Substitutions in a nanobody designed against ThiS

The starting design is a 125-residue nanobody (VHH) modelled against the sulfur carrier protein ThiS from Chlorobiaceae. It sits on a surface made mostly of loops, using CDR2, CDR3 and part of its framework. Every structure here is predicted, and every effect comes from a computed assessment of the interface, with nothing measured.

Target sequence: MSTIHITLNGQKRELPSGSSVADLLKLESADSLKVAVVVNEQIVRPDDRASHLLQKSDQVEILVFAGGG

Starting nanobody: EVQLVESGGGLVQPGGSLTLSCAASGFTVSSYAMAWYRQAPGKKRELVAGITTSGRKGYMDSVKGRFTISRDNAKNSVYLQMNSLRAEDTAVYYCATNLENPNAMSDDGEGLDLWGQGTLVTVSS

The predicted pose of the binder on its target:
């Protein structure tokens, strides 16, 4: 199984090659949270997350509106 | 008092430029994720651009390459430089943040607790 490395919220993160933004949200347990997601300075809206495939070295920000940390 | 005040909106022709300003008082803008939202008549509010506490930026697809968000900590302000304006950019523009959670942002602004009054941008020939 091949993997890619991205930067998530300033930290390195390894993912299976072919992972989508939606897949990343699930892995981070954020798929049911209100978030904004940014990949390489592009906002990825909810409707686009399942089809947006992550690439190696992508710079990803997940911004979470939640009371927890 | 804690507030955000937008300015810089106006009437401009297609292809023109405007700079929106968001002046903050009562808190330090660099300590919070800051966002610009817009809402056109009859449309849902949408996230246009955001800047994180670390200075990372994000843009909606249709404005990327045309709009630039920036922060000036000395003036405690956030800006949105809008170039190559199109009729579809016509909207009321708001700056917003969440004082309870400095890293919060959402696609439609739901849950954010501090908003400016808005500034109208009209792009029309």
């Amino acid at each position: 199984m091949s993997t890619i490395h991205i930067t998530l919220n300033g930290q390195k993160r390894e993912l299976p090659s072919g992972s989508s933004v939606a897949d990343l949200l699930k892995l981070e347990s954020a798929d049911s949270l209100k978030v904004a997601v940014v990949v390489n300075e592009q906002i990825v809206r909810p409707d686009d997350r399942a089809s947006h495939l992550l690439q190696k070295s992508d710079q990803v920000e997940i911004l979470v509106f939640a009371g927890g940390g | 008092e804690v507030q955000l005040v937008e300015s810089g909106g106006g009437l401009v022709q297609p292809g023109g430029s405007l700079t929106l300003s968001c002046a903050a008082s009562g808190f330090t803008v660099s300590s919070y994720a800051m966002a610009w939202y817009r809402q056109a008549p009859g449309k849902k509010r949408e996230l246009v651009a955001g800047i994180t506490t670390s200075g990372r930026k994000g843009y909606m697809d249709s404005v990327k390459g045309r709009f630039t968000i920036s922060r000036d900590n000395a003036k405690n302000s956030v800006y949105l430089q809008m170039n190559s304006l199109r009729a579809e950019d016509t909207a009321v523009y708001y700056c917003a943040t969440n004082l309870e959670n400095p890293n919060a942002m959402s696609d439609d602004g739901e849950g954010l607790d501090l908003w400016g009054q808005g500034t109208l941008v009209t792009v029309s020939s």

Numbering runs sequentially along each chain, without an antibody scheme. In CDR2, Tyr59 forms backbone hydrogen bonds with the backbone of target Glu41 and Ile43, and Thr52 rests against target Leu63. Binder Arg56 makes a salt bridge with target Glu61 and a hydrogen bond to target Gln59. From the framework, Leu47 meets target Ile43, Asp61 hydrogen-bonds to target Gln42, and Lys64 reaches the backbone of target Asn40.

In CDR3, Asn101 hydrogen-bonds to the backbone of target Val64, and Ala104 lies against target Phe65. Binder Met105 pairs backbones with target Ala36 and touches target Leu63. Salt bridges join binder Asp107 to target Arg49 and binder Glu110 to target Lys34.

1. Lys57His in CDR2 is computed to be unfavorable. Both side chains only graze target Val38 and Glu41, and a new contact between binder Ser106 and target Lys34 does not compensate. Histidine is mostly neutral, so the cost may lie in removing positive charge near the glutamate.

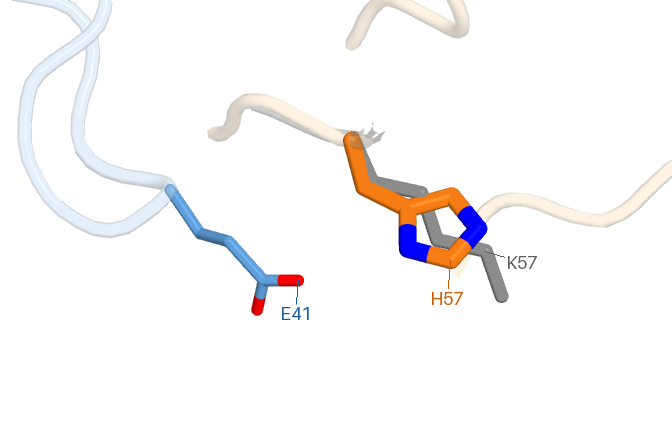
Lys57His beside target Glu41, with the old side chain gray, the new one orange and the target blue. Here and below, any dashes link polar atoms that lie close in one sampled model; the description keeps to bonds found in a majority of the models.

2. Ser54Asp in CDR2 leaves the modelled interface about the same and is not kept. Neither residue holds a steady contact with the target. The hydrogen bonds from binder Arg56 to target Gln59 and from binder Asn101 to target Val64 disappear, which suggests that they contribute little.

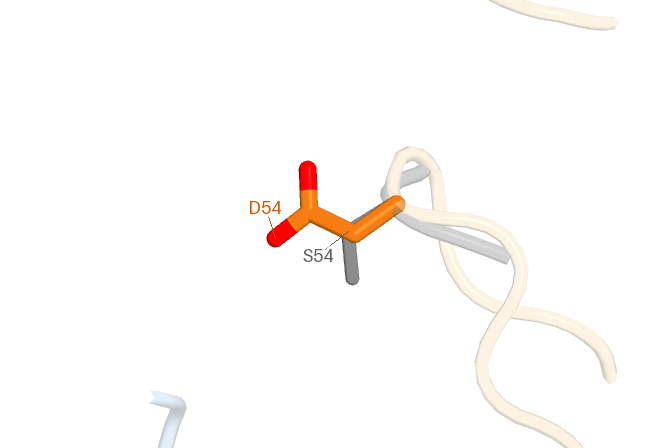
Ser54Asp, with no target residue near enough to draw.

3. For Glu110Lys in CDR3, the predicted effect is negative. The lysine still lies against target Lys34, but the salt bridge is gone, as are the hydrogen bonds lost in step 2. Replacing an attractive charge pair with like charges is the likely cause.

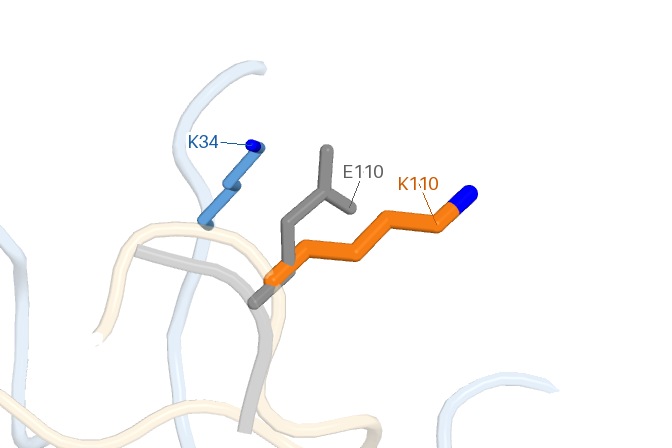
Glu110Lys next to target Lys34.

4. With Ser106Pro in CDR3, the modelled interface deteriorates sharply. The serine only brushes target Val35 and Ala36, yet the proline variant cannot be placed reliably on ThiS. Proline restricts the backbone and lacks an amide hydrogen, so it may distort the pairing made by neighboring binder Met105.

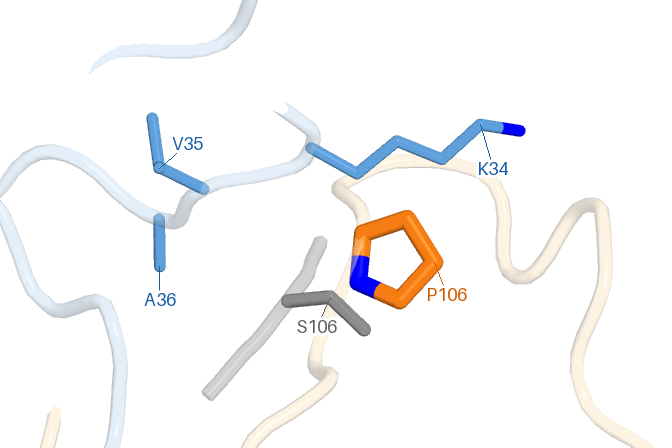
Ser106Pro with target Lys34, Val35 and Ala36.

5. Tyr32Trp, Tyr59Phe, Asn103Phe and Met105Ile together are computed to be favorable, and all enter the working design. Binder Asn103 only skims target Leu63 and Val64, whereas Phe103 lies against target Phe65 and Ala66. Binder Ile105 keeps the backbone pairing with target Ala36 and extends it to target Leu63. Binder Phe59 retains its backbone bonds, which need no hydroxyl, and position 32 in CDR1 has no steady contact before or after. Binder Thr52 loosens from target Leu63, and the hydrogen bonds to target Gln59 and Val64 drop out. A better match between CDR3 and this nonpolar patch is plausible, but no substitution can be credited alone.

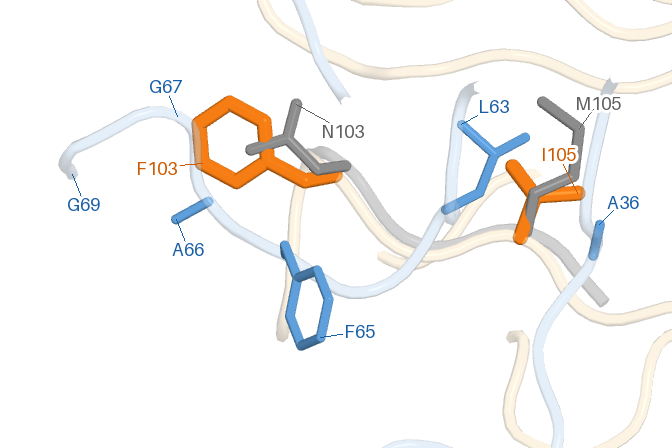
Met105Ile and Asn103Phe among target Ala36, Leu63, Phe65 and Ala66.

6. Phe59Trp, Ala104Phe, Asp107Ile and Glu110Ile in combination have a strongly negative predicted effect. No dependable arrangement of the complex emerges. The set removes the acids that pair with target Arg49 and Lys34, and adds bulk at binder position 59 and at 104, near target Leu63 and Val64. Lost charge and crowding could each contribute.

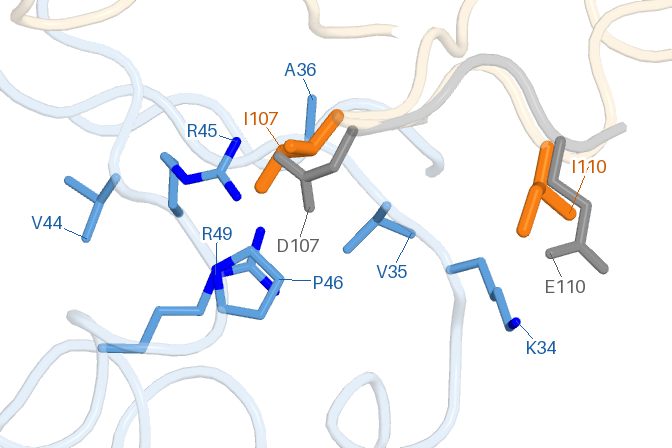
Asp107Ile and Glu110Ile laid onto the earlier design's pose, near target Lys34, Pro46 and Arg49.

7. Asp107Ser is computed to be highly unfavorable. Serine still touches target Pro46 and hydrogen-bonds to target Arg49 and the backbone of target Val35, but it cannot form the salt bridge. Neutral hydrogen bonds appear to be a poor replacement for a carboxylate facing this helical arginine.

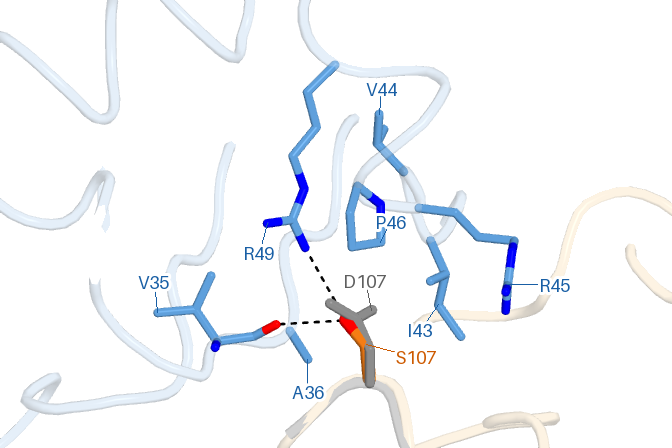
Asp107Ser with target Val35, Pro46 and Arg49.

8. The modelled interface deteriorates with Lys57Ile. Isoleucine makes closer contact with target Glu41 than lysine does, while binder Phe103 loses its contact with target Phe65. As in step 1, a positive charge near the glutamate may be useful even without a salt bridge.

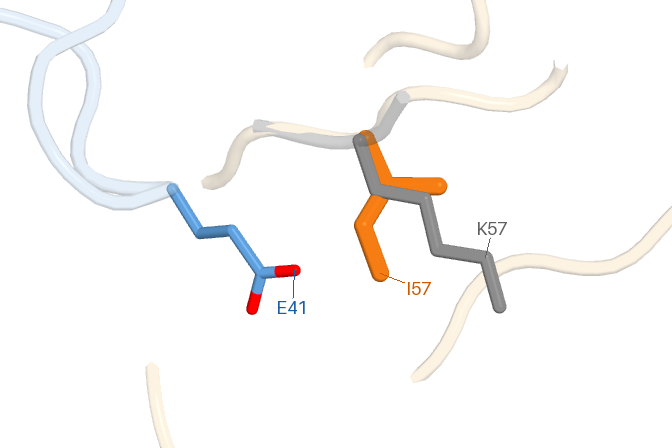
Lys57Ile beside target Glu41.

9. Glu110Lys, now made in the working design from step 5, is again computed to be unfavorable. The salt bridge gives way to a positive charge close to target Lys34. The same result in both backgrounds supports a preference for an acid here.

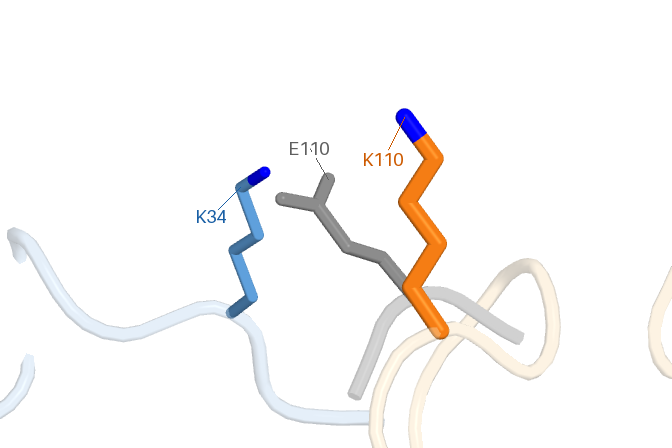
Glu110Lys and target Lys34.

10. The predicted effect of Asp107Trp is negative. The indole spreads over target Lys34, Val35 and Pro46, and binder Asp108 gains a salt bridge with target Lys34, but the bridge to target Arg49 is lost. The added contacts may explain why tryptophan costs less than serine.

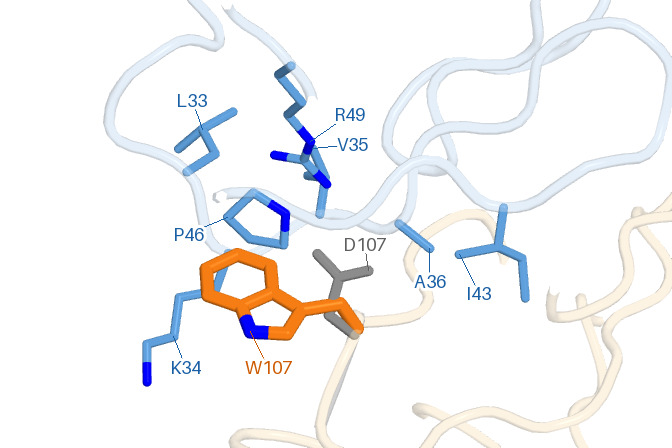
Asp107Trp among target Lys34, Val35, Pro46 and Arg49.

11. With Asn101Tyr in CDR3, the modelled interface improves, and the substitution is carried forward. Asparagine grazes target Val64, and tyrosine has no steady contact, so direct contacts do not explain the gain. Binder Ser106 now meets target Lys34 and binder Asp107 meets target Ala36, which may reflect a resettling of the loop.

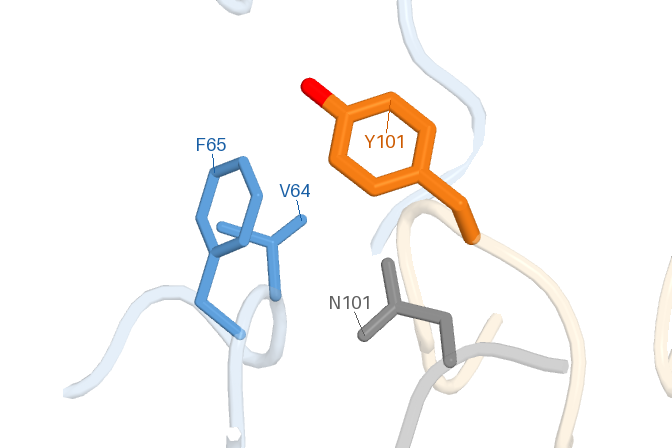
Asn101Tyr near target Val64 and Phe65.

12. Thr52Asn in CDR2 is computed to be strongly unfavorable. Threonine lightly touches target Glu61 and Leu63, asparagine reaches only the glutamate, and binder Asp107 loses contact with target Ala36. These small changes do not account for so large an effect.

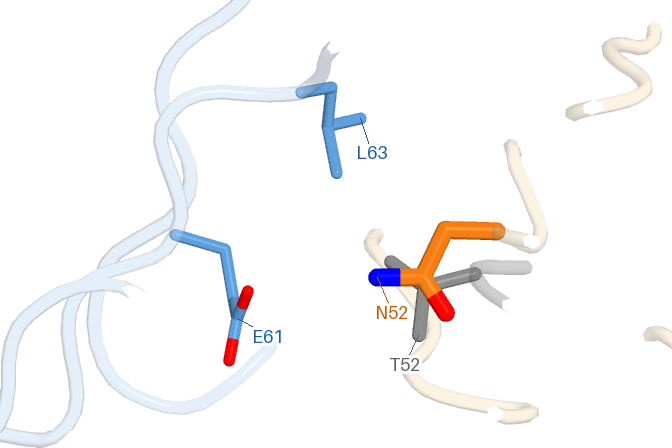
Thr52Asn with target Glu61 and Leu63.

13. Phe59His makes the modelled interface deteriorate severely. Phenylalanine pairs its backbone with target Glu41 and Ile43, whereas the histidine variant has no reliable placement. Histidine could make the same backbone bonds, so the side chain probably matters indirectly, perhaps because a less polar, six-membered ring holds this segment in position.

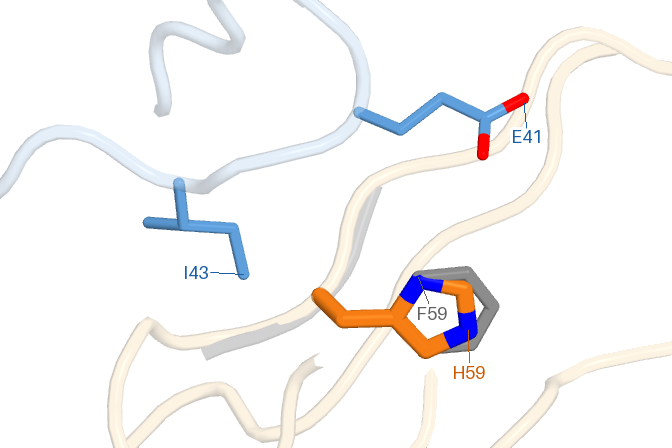
Phe59His beside target Glu41 and Ile43.

14. For Ser106Ile, the predicted effect is large and negative. Serine rests against target Lys34, while isoleucine hardly reaches it. Binder Ile105 also loses its backbone bond to target Leu63, and binder Asp107 leaves target Ala36. A larger, wholly nonpolar side chain seems to displace its neighbors.

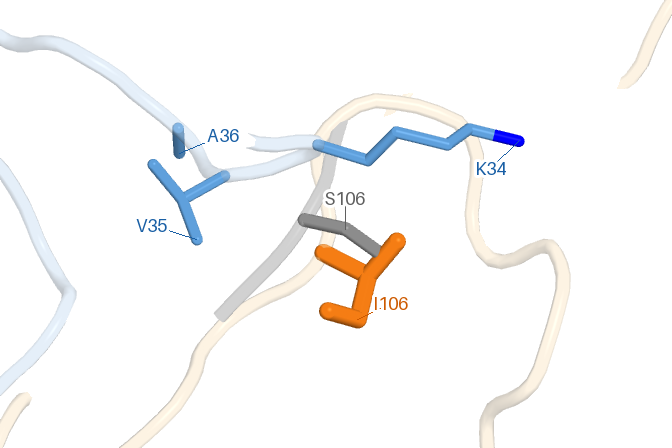
Ser106Ile near target Lys34, Val35 and Ala36.

15. Thr53Tyr, Phe59Arg, Ser106Phe and Asp107Thr together are computed to be very unfavorable. The original residues provide contact with target Ala66, backbone pairing with target Glu41 and Ile43, contact with target Lys34 and the bridge to target Arg49, respectively. The variant's position on ThiS is uncertain. Binder positions 59, 106 and 107 are each sensitive alone, so the loss cannot be assigned to any one change.

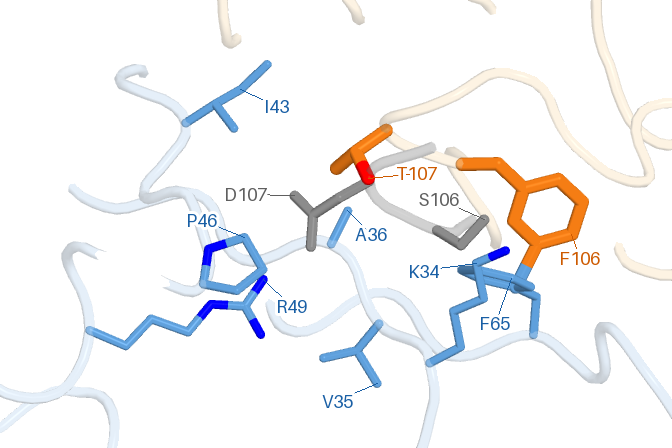
Asp107Thr and Ser106Phe with target Lys34, Ala36, Pro46 and Arg49.

16. Ser54Glu has a positive predicted effect and joins the working design. Neither residue contacts the target steadily, so the contacts offer no explanation. Aspartate makes no clear difference in the earlier background of step 2, which cautions against crediting charge alone.

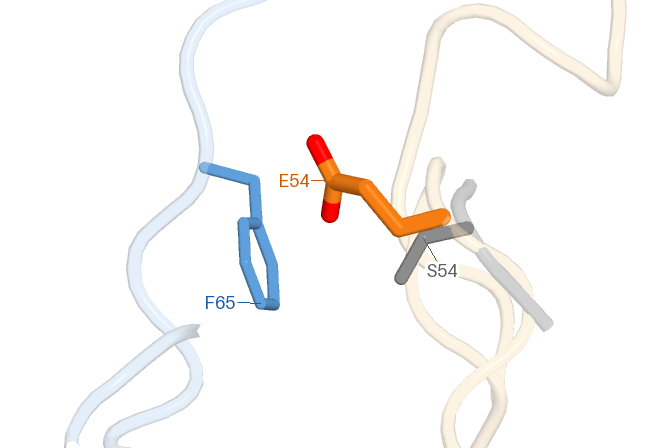
Ser54Glu with target Phe65.

17. The modelled interface improves with Ser106Thr, which is kept. Threonine preserves the contact with target Lys34, and binder Tyr101 now settles against target Phe65, Ala66 and Gly67. Binder Glu110 sits less closely against target Lys34 but keeps its salt bridge. Given the proline and isoleucine results, the position seems to suit a small side chain with a hydroxyl, and the extra methyl may help shape the loop.

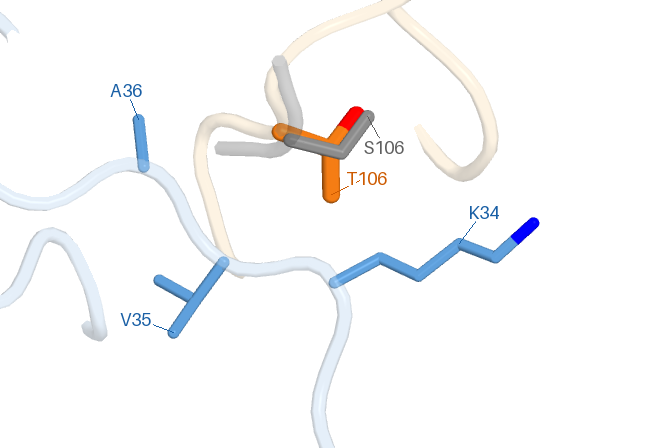
Ser106Thr beside target Lys34, Val35 and Ala36.

18. Arg56Lys in CDR2 is computed to be roughly neutral, and arginine stays. Lysine still lies against target Glu61 but forms no salt bridge. That bridge appears dispensable, at least while a long, positively charged side chain remains.

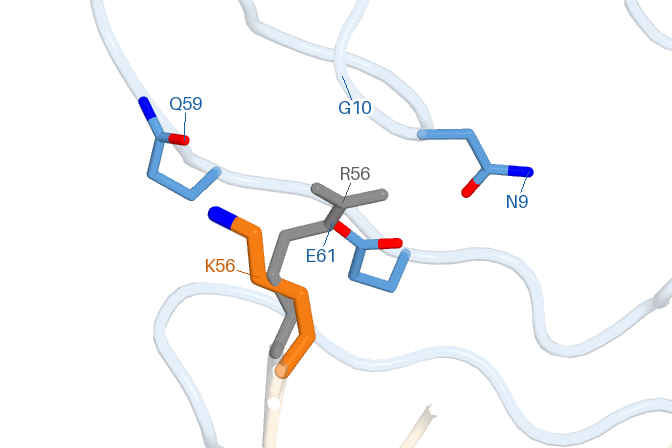
Arg56Lys with target Asn9, Gly10, Gln59 and Glu61.

The best design overall is the working design from step 17, whose modelled interface is confidently predicted and greatly improved over the start. It carries Tyr32Trp, Ser54Glu, Tyr59Phe, Asn101Tyr, Asn103Phe, Met105Ile and Ser106Thr.

Final nanobody: EVQLVESGGGLVQPGGSLTLSCAASGFTVSSWAMAWYRQAPGKKRELVAGITTEGRKGFMDSVKGRFTISRDNAKNSVYLQMNSLRAEDTAVYYCATNLEYPFAITDDGEGLDLWGQGTLVTVSS

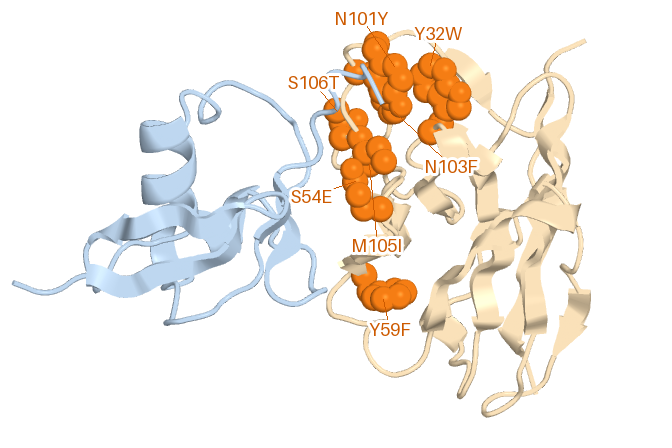
The final complex, with ThiS pale blue, the nanobody pale orange and side chains that differ from the start as orange spheres.

Against ThiS, the predictions favor a binder that pairs its backbone with the target's loops and covers the nonpolar stretch from target Leu63 to Gly67. Backbone bonds run from binder Phe59 to target Glu41 and Ile43, from binder Phe103 to target Phe65, and from binder Ile105 to target Ala36 and Leu63. Aromatic rings at binder 101 and 103, alanine at 104 and isoleucine at 105 supply the cover, although of these only 101 is tested alone. Framework Leu47, Asp61 and Lys64 hold target Asn40 to Ile43.

They also favor aspartate at binder 107 facing target Arg49, glutamate at 110 facing target Lys34, and lysine at 57 near target Glu41. Elsewhere on the binder they prefer phenylalanine or tyrosine at 59, threonine at 106 and, for unclear reasons, threonine at 52 and glutamate at 54. They disfavor removing the acid at 107, reversing the charge at 110, histidine at 59, and proline or a bulky nonpolar residue at 106.